# Minibinder variants against a GIY-YIG domain-containing protein

The target is a GIY-YIG domain-containing protein.

Target sequence: MASVPERAWRAYLVRCGDGSLYAGATNDVKRRVAQHASGRGARYTRSRPPVVLAWRSPPLDKRAAHRLEARLKRLTRAEKLAITERRATGLLRRLLAASRQPLALASSSAQRA

Starting binder: SLYERLARELAAIPSDFFDRNVRRLYYYFNAEFLAEDARLAAAGDEEGLEEMDEYFEAFQQLFWERYQRVQEERRRRQR

Backbone model:
Amino acid sequence: MASVPERAWRAYLVRCGDGSLYAGATNDVKRRVAQHASGRGARYTRSRPPVVLAWRSPPLDKRAAHRLEARLKRLTRAEKLAITERRATGLLRRLLAASRQPLALASSSAQRA
Amino acid sequence: SLYERLARELAAIPSDFFDRNVRRLYYYFNAEFLAEDARLAAAGDEEGLEEMDEYFEAFQQLFWERYQRVQEERRRRQR
Repeated sequence: MASVPERAWRAYLVRCGDGSLYAGATNDVKRRVAQHASGRGARYTRSRPPVVLAWRSPPLDKRAAHRLEARLKRLTRAEKLAITERRATGLLRRLLAASRQPLALASSSAQRA
Repeated sequence: SLYERLARELAAIPSDFFDRNVRRLYYYFNAEFLAEDARLAAAGDEEGLEEMDEYFEAFQQLFWERYQRVQEERRRRQR
């Protein structure tokens, strides 16, 4: 692959008007946030305006971004909040590392480098 | 810069108007960033697009802080 996509995939967190935090993944954060803002986003965010970007991940490939999204959705509100406040560096490092791992490692027959 | 202009616009909005119009205002501000993003993309200005991502993120925090202040003001008036 000789070229890099114009926009990288990222996982993100938004703050909703009721104080809740919602996780997603996209290859165009600004456009996705605008969809949330206009009520064309997810069902959860549609009834909870305003929906404001709170955090976005470093660039990831598409599969890694979706794996990170899934992990973010399993976090407690306190953990998500800590990420948005940049107080969870260790947790985020672990989540990023786990999200970058290919899923094809179901057997334990190979040693890792 | 676009960020500075929009920040001044946000600050100038009266709190009562902001409170009644949060959804429309947020949509307006995001649309401004999307329009500039489209212009920069059409020009192939990758550095500008990256800078606009940073400005967008900073403005999101600024908008959220204004929303929080206006909500707190409303709660105090209701007590």

Nothing here is measured; every structure and outcome is a computed prediction.

## The charged patch and the loop contacts

The first trial is p.Asp37Gln + p.Glu57Trp, which would seem to leave predicted affinity far below that of the starting design, our baseline. Binder Asp37 gives up salt bridges to target Arg7 and Lys30, and Glu57 those to target Arg56 and Arg86. The glutamine finds no lasting partner, the tryptophan settles against target Lys30, Val33 and Leu53, and the binder shifts. Lost charge pairing is a likely cause, though we cannot apportion blame between the changes.

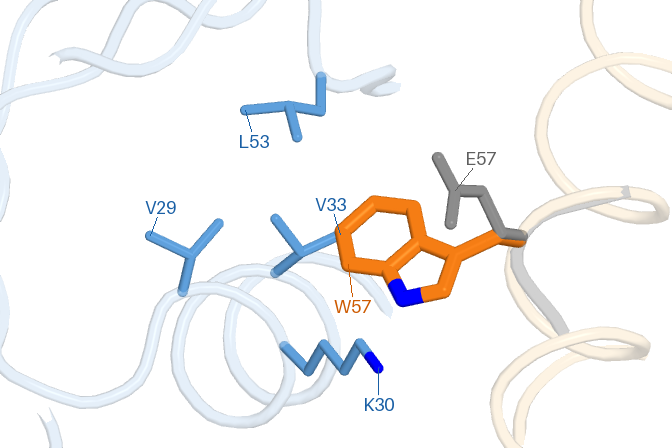
The p.Glu57Trp site, old binder overlaid on the new pose, with the old side chain gray, the new one orange, and target Val29, Lys30, Val33 and Leu53 blue. Dashes in these pictures mark polar contacts in a single prediction; the text goes by what most predictions agree on, which may be fewer bonds.

For p.Tyr67Ser, our calculations indicate that complex formation is disfavored. The tyrosine, on binder helix 3, rests on target loop residues Gly17 and Pro50 and hydrogen-bonds to the Gly17 backbone. Serine keeps none of this, presumably because it is too short.

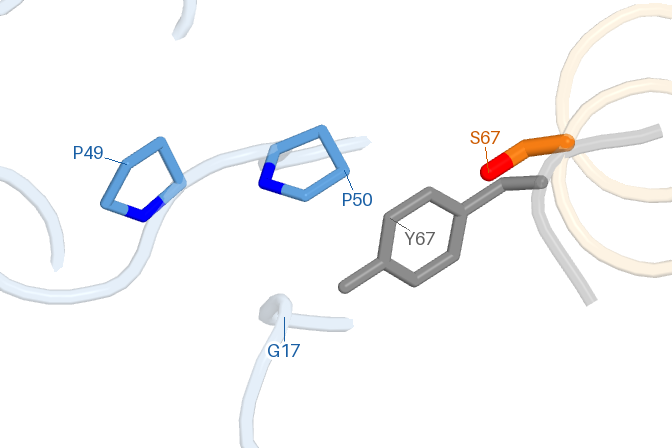
The p.Tyr67Ser change beside target Gly17, Pro49 and Pro50.

What p.Arg23Ile does to predicted binding is essentially nothing. Either side chain leans from helix 2 onto target Pro49, so this contact appears to need no charge.

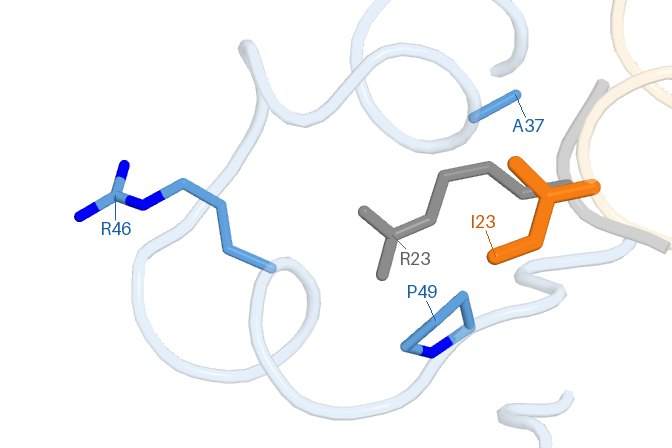
The p.Arg23Ile change with target Ala37, Arg46 and Pro49.

With p.Ala41Glu in place, the binder is predicted to roughly match the baseline. Alanine has no regular partner, whereas glutamate forms a salt bridge with target Arg7. A peripheral ion pair may barely repay the cost of shedding water.

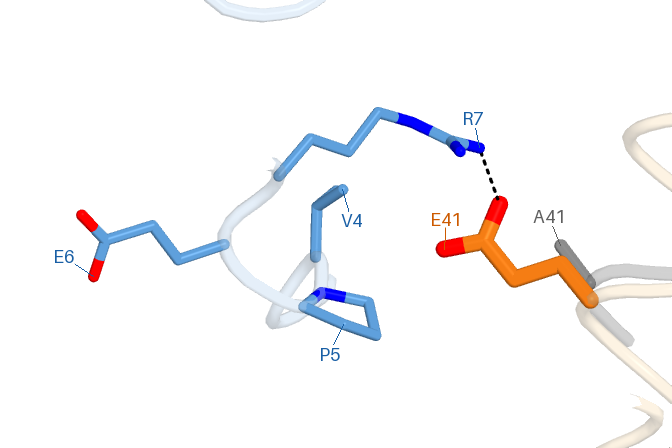
The p.Ala41Glu change near target Val4, Pro5, Glu6 and Arg7.

## Along the face of helix 3

Engineered into the baseline, p.Trp64Glu loosens predicted binding. The indole covers target Arg15, Cys16 and Val52. Glutamate gains a salt bridge to Arg15 but lets go of Cys16, and binder Tyr67 loses its backbone hydrogen bond. Broad aromatic coverage seems worth more here than a complementary charge.

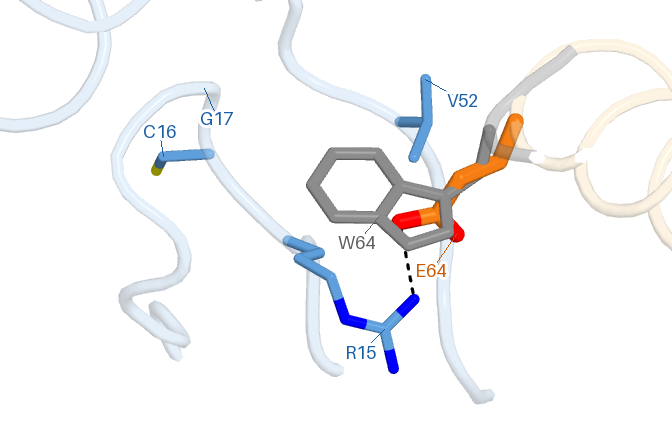
The p.Trp64Glu change with target Arg15, Cys16, Gly17 and Val52.

It would seem that p.Gln60Met leaves computed affinity lower. Methionine still lies against target Val52 and Leu53, but cannot replace the amide's hydrogen bond to the Leu53 backbone, probably leaving a polar group on that strand unsatisfied. Elsewhere, binder Leu49 picks up target Pro5, while binder Leu34 loses target Ala34.

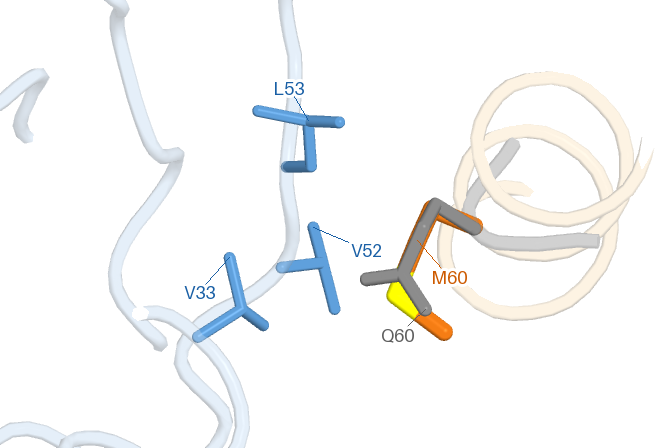
The p.Gln60Met change beside target Val33, Val52 and Leu53.

Our calculations indicate that p.Asp53Pro disfavors the complex. A salt bridge to target Lys30 becomes simple packing, the binder moves, and its Asp37 parts from target Arg7. Proline both removes the charge and tends to distort a helix, and either could contribute.

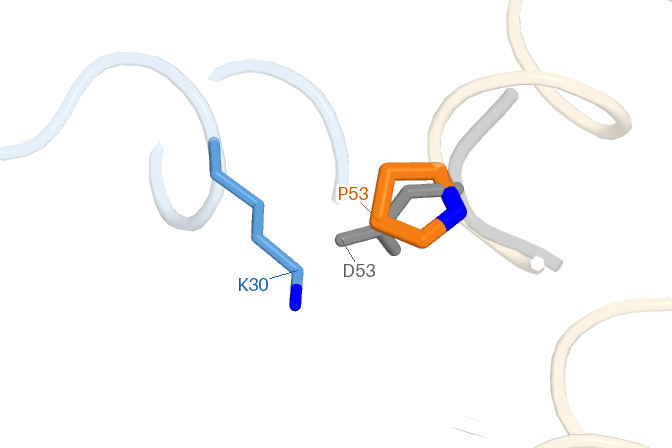
The p.Asp53Pro change and target Lys30, with the old binder overlaid on the new pose.

What p.Tyr67Asp does to predicted binding is reduce it sharply. The binder can no longer be placed reliably, so there are no new contacts to interpret. Plausibly, a short carboxylate is a poor substitute for a ring against target Gly17 and Pro50.

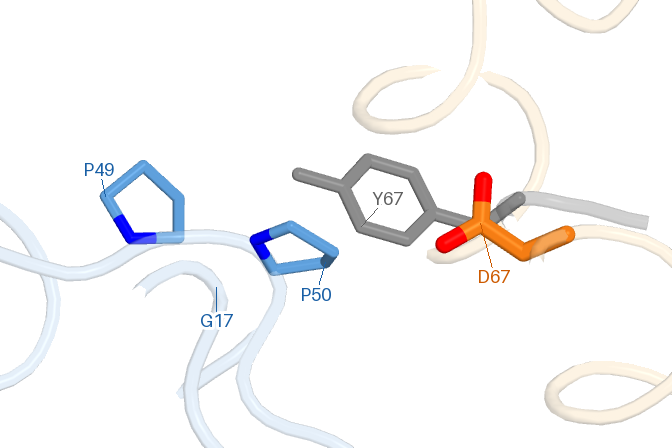
The p.Tyr67Asp change with target Gly17, Pro49 and Pro50.

With p.Tyr27Thr + p.Tyr67Trp in place, the binder is predicted to outperform the baseline, and both changes are carried forward. Binder Tyr27 lies against target Ser38, whereas threonine only grazes Ala37 and Ser38. Binder Trp67 keeps the packing against target Gly17 and Pro50, without the hydrogen bond. Binder Arg23 now bonds to the backbone of target Arg46, and binder Asn30 and Trp64 reach target Ala34 and Gly17, respectively. The helices may seat better overall, but neither change can take sole credit.

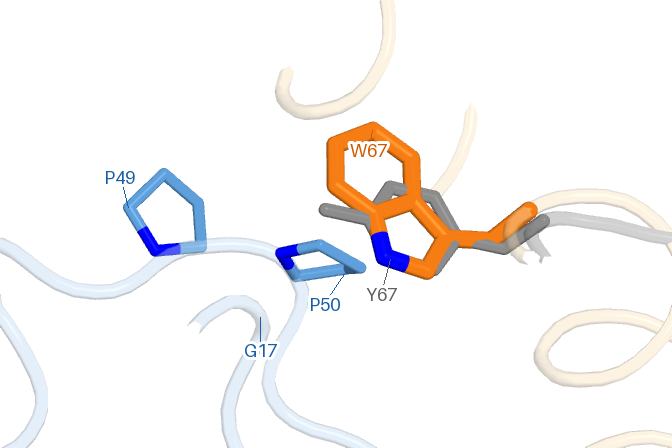
The p.Tyr67Trp change beside target Gly17, Pro49 and Pro50.

## Around target Lys30

Introduced into this baseline, p.Met52Leu tightens modelled binding and is kept. Methionine only brushes target Lys30, while leucine packs against it. The branched, less flexible side chain may give the lysine's aliphatic stem a firmer support.

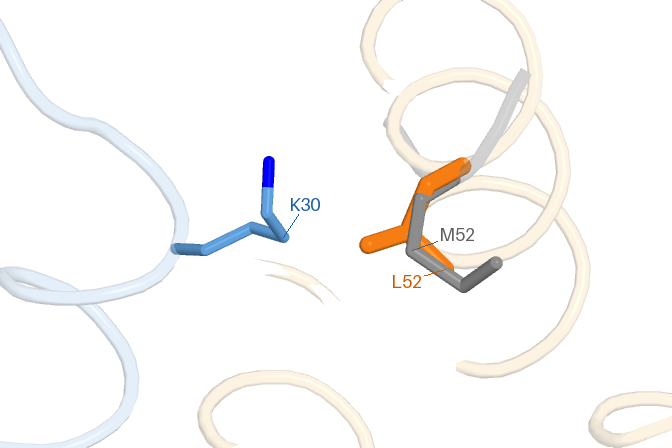
The p.Met52Leu change next to target Lys30.

It would seem that p.Phe56Glu leaves predicted affinity much lower. The ring contacts target Lys30, Val33 and Leu53. Glutamate makes salt bridges to target Lys30 and Arg56 but abandons both hydrophobic residues, and binder Leu34 and Phe63 lose target Ala34 and Pro50, respectively. I suspect that a charge beside this nonpolar patch costs more than the ion pairs return.

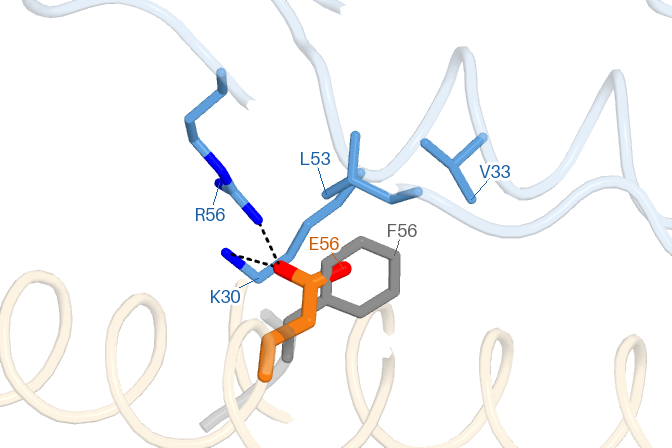
The p.Phe56Glu change among target Lys30, Val33, Leu53 and Arg56.

Our calculations indicate that p.Leu49Ile is about neutral toward complex formation. Leucine has no persistent contact, and isoleucine merely skims target Arg7 and Lys30. Small rearrangements elsewhere, including binder Glu46 meeting target Pro5, bring no evident advantage, so leucine stays.

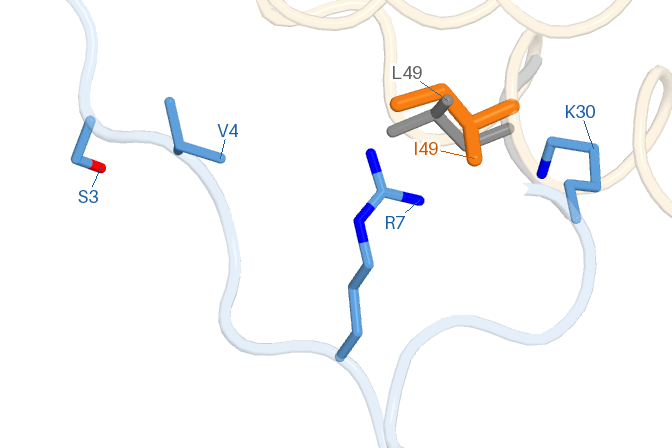
The p.Leu49Ile change near target Ser3, Val4, Arg7 and Lys30.

## The nonpolar centre and its surroundings

What p.Tyr26Asn does to predicted binding is improve it greatly, and it joins the baseline. The tyrosine, on helix 2, contacts target Val33, Ala37, Val51 and Val52 and hydrogen-bonds to the Val51 backbone. Asparagine keeps that bond while resting on target Ala37 and Pro50. Binder Gln60 also gains packing against target Val52, and binder Trp67 a hydrogen bond to the backbone of target Gly17. Making the Val51 bond with less bulk may let helix 3 settle more snugly.

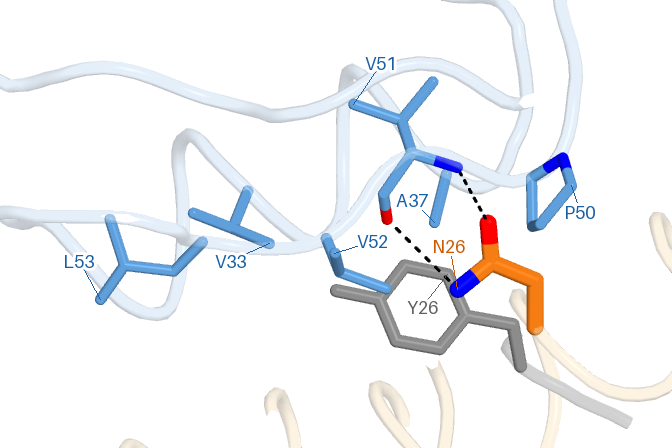
The p.Tyr26Asn change with target Val33, Ala37, Pro50, Val51 and Val52.

With p.Phe56Ser in place, the binder is expected to perform about as well as the baseline. Serine scarcely reaches target Lys30 and drops Val33 and Leu53, while binder Thr27 gains target Ser38. The contacts do not readily explain this tolerance. It suggests that glutamate's charge mattered more than the missing ring, although the baseline has changed between the two trials. Phenylalanine is retained.

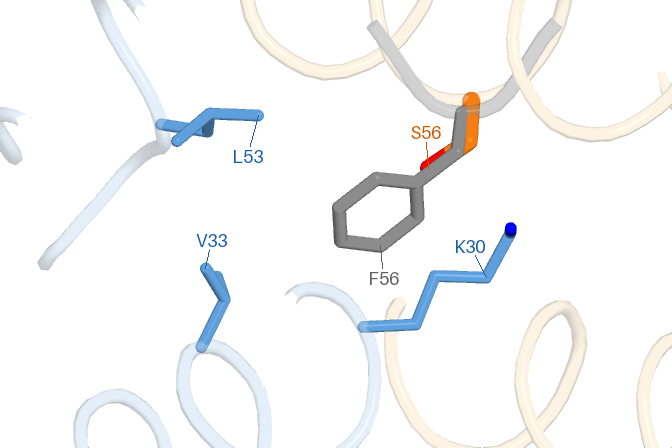
The p.Phe56Ser change beside target Lys30, Val33 and Leu53.

Built into the baseline, p.Trp64Tyr preserves predicted binding and is not adopted. Tyrosine still covers target Arg15, Cys16 and Val52, trading the Gly17 contact for a hydrogen bond to the Cys16 backbone. Either aromatic appears adequate.

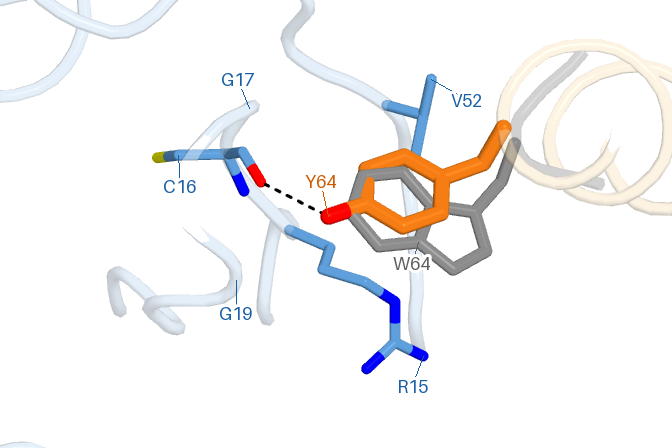
The p.Trp64Tyr change with target Arg15, Cys16, Gly17, Gly19 and Val52.

It would seem that p.Glu9Gln + p.Tyr55Glu leaves computed affinity about where it was. Neither binder position, on helices 1 and 3 respectively, engages the target consistently before or after, and the baseline stands.

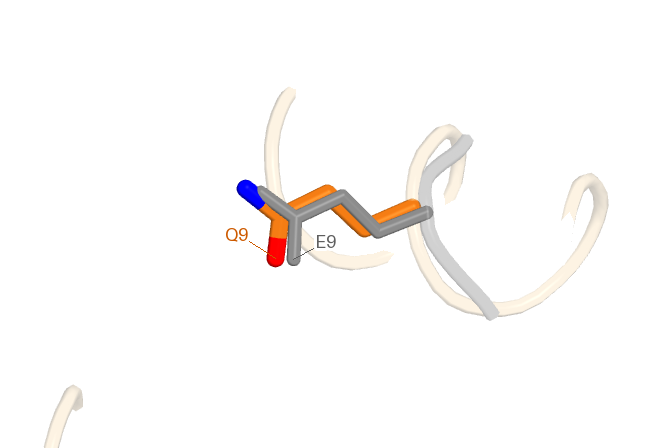
The p.Glu9Gln change, with no target residue near enough to draw.

## The whole interface

The best design carries p.Tyr26Asn + p.Tyr27Thr + p.Met52Leu + p.Tyr67Trp. It is predicted to be far better than the start, and its interface is modelled with confidence.

Final binder: SLYERLARELAAIPSDFFDRNVRRLNTYFNAEFLAEDARLAAAGDEEGLEELDEYFEAFQQLFWERWQRVQEERRRRQR

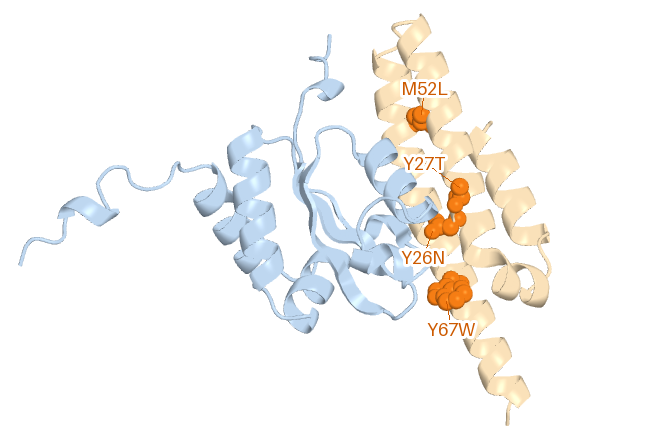
The final complex, target pale blue and binder pale orange, with side chains that differ from the start as orange spheres.

The predictions favor a binder whose helices 2 and 3 satisfy the target's exposed backbone with amides: a compact Asn26 for target Val51, and Gln60 for target Leu53. They favor aromatics at binder position 64, over target Arg15, Cys16 and Val52, and at 67, against target Gly17 and Pro50. Tryptophan or tyrosine serves at 64, while the advantage of Trp67 is seen only together with Thr27. Around target Lys30 and Arg56, the preferred design combines packing from binder Leu34 and Leu52 with the acidic Asp37, Asp53 and Glu57.

Binder positions 23, 41 and 49 tolerate the substitutions tried, and 56 accepts phenylalanine or serine. The predictions argue against acids at 56, 64 or 67, serine at 67, methionine at 60, proline at 53, and replacing the acids at 37 and 57 together. A new salt bridge is not by itself a reason to expect tighter binding to this target.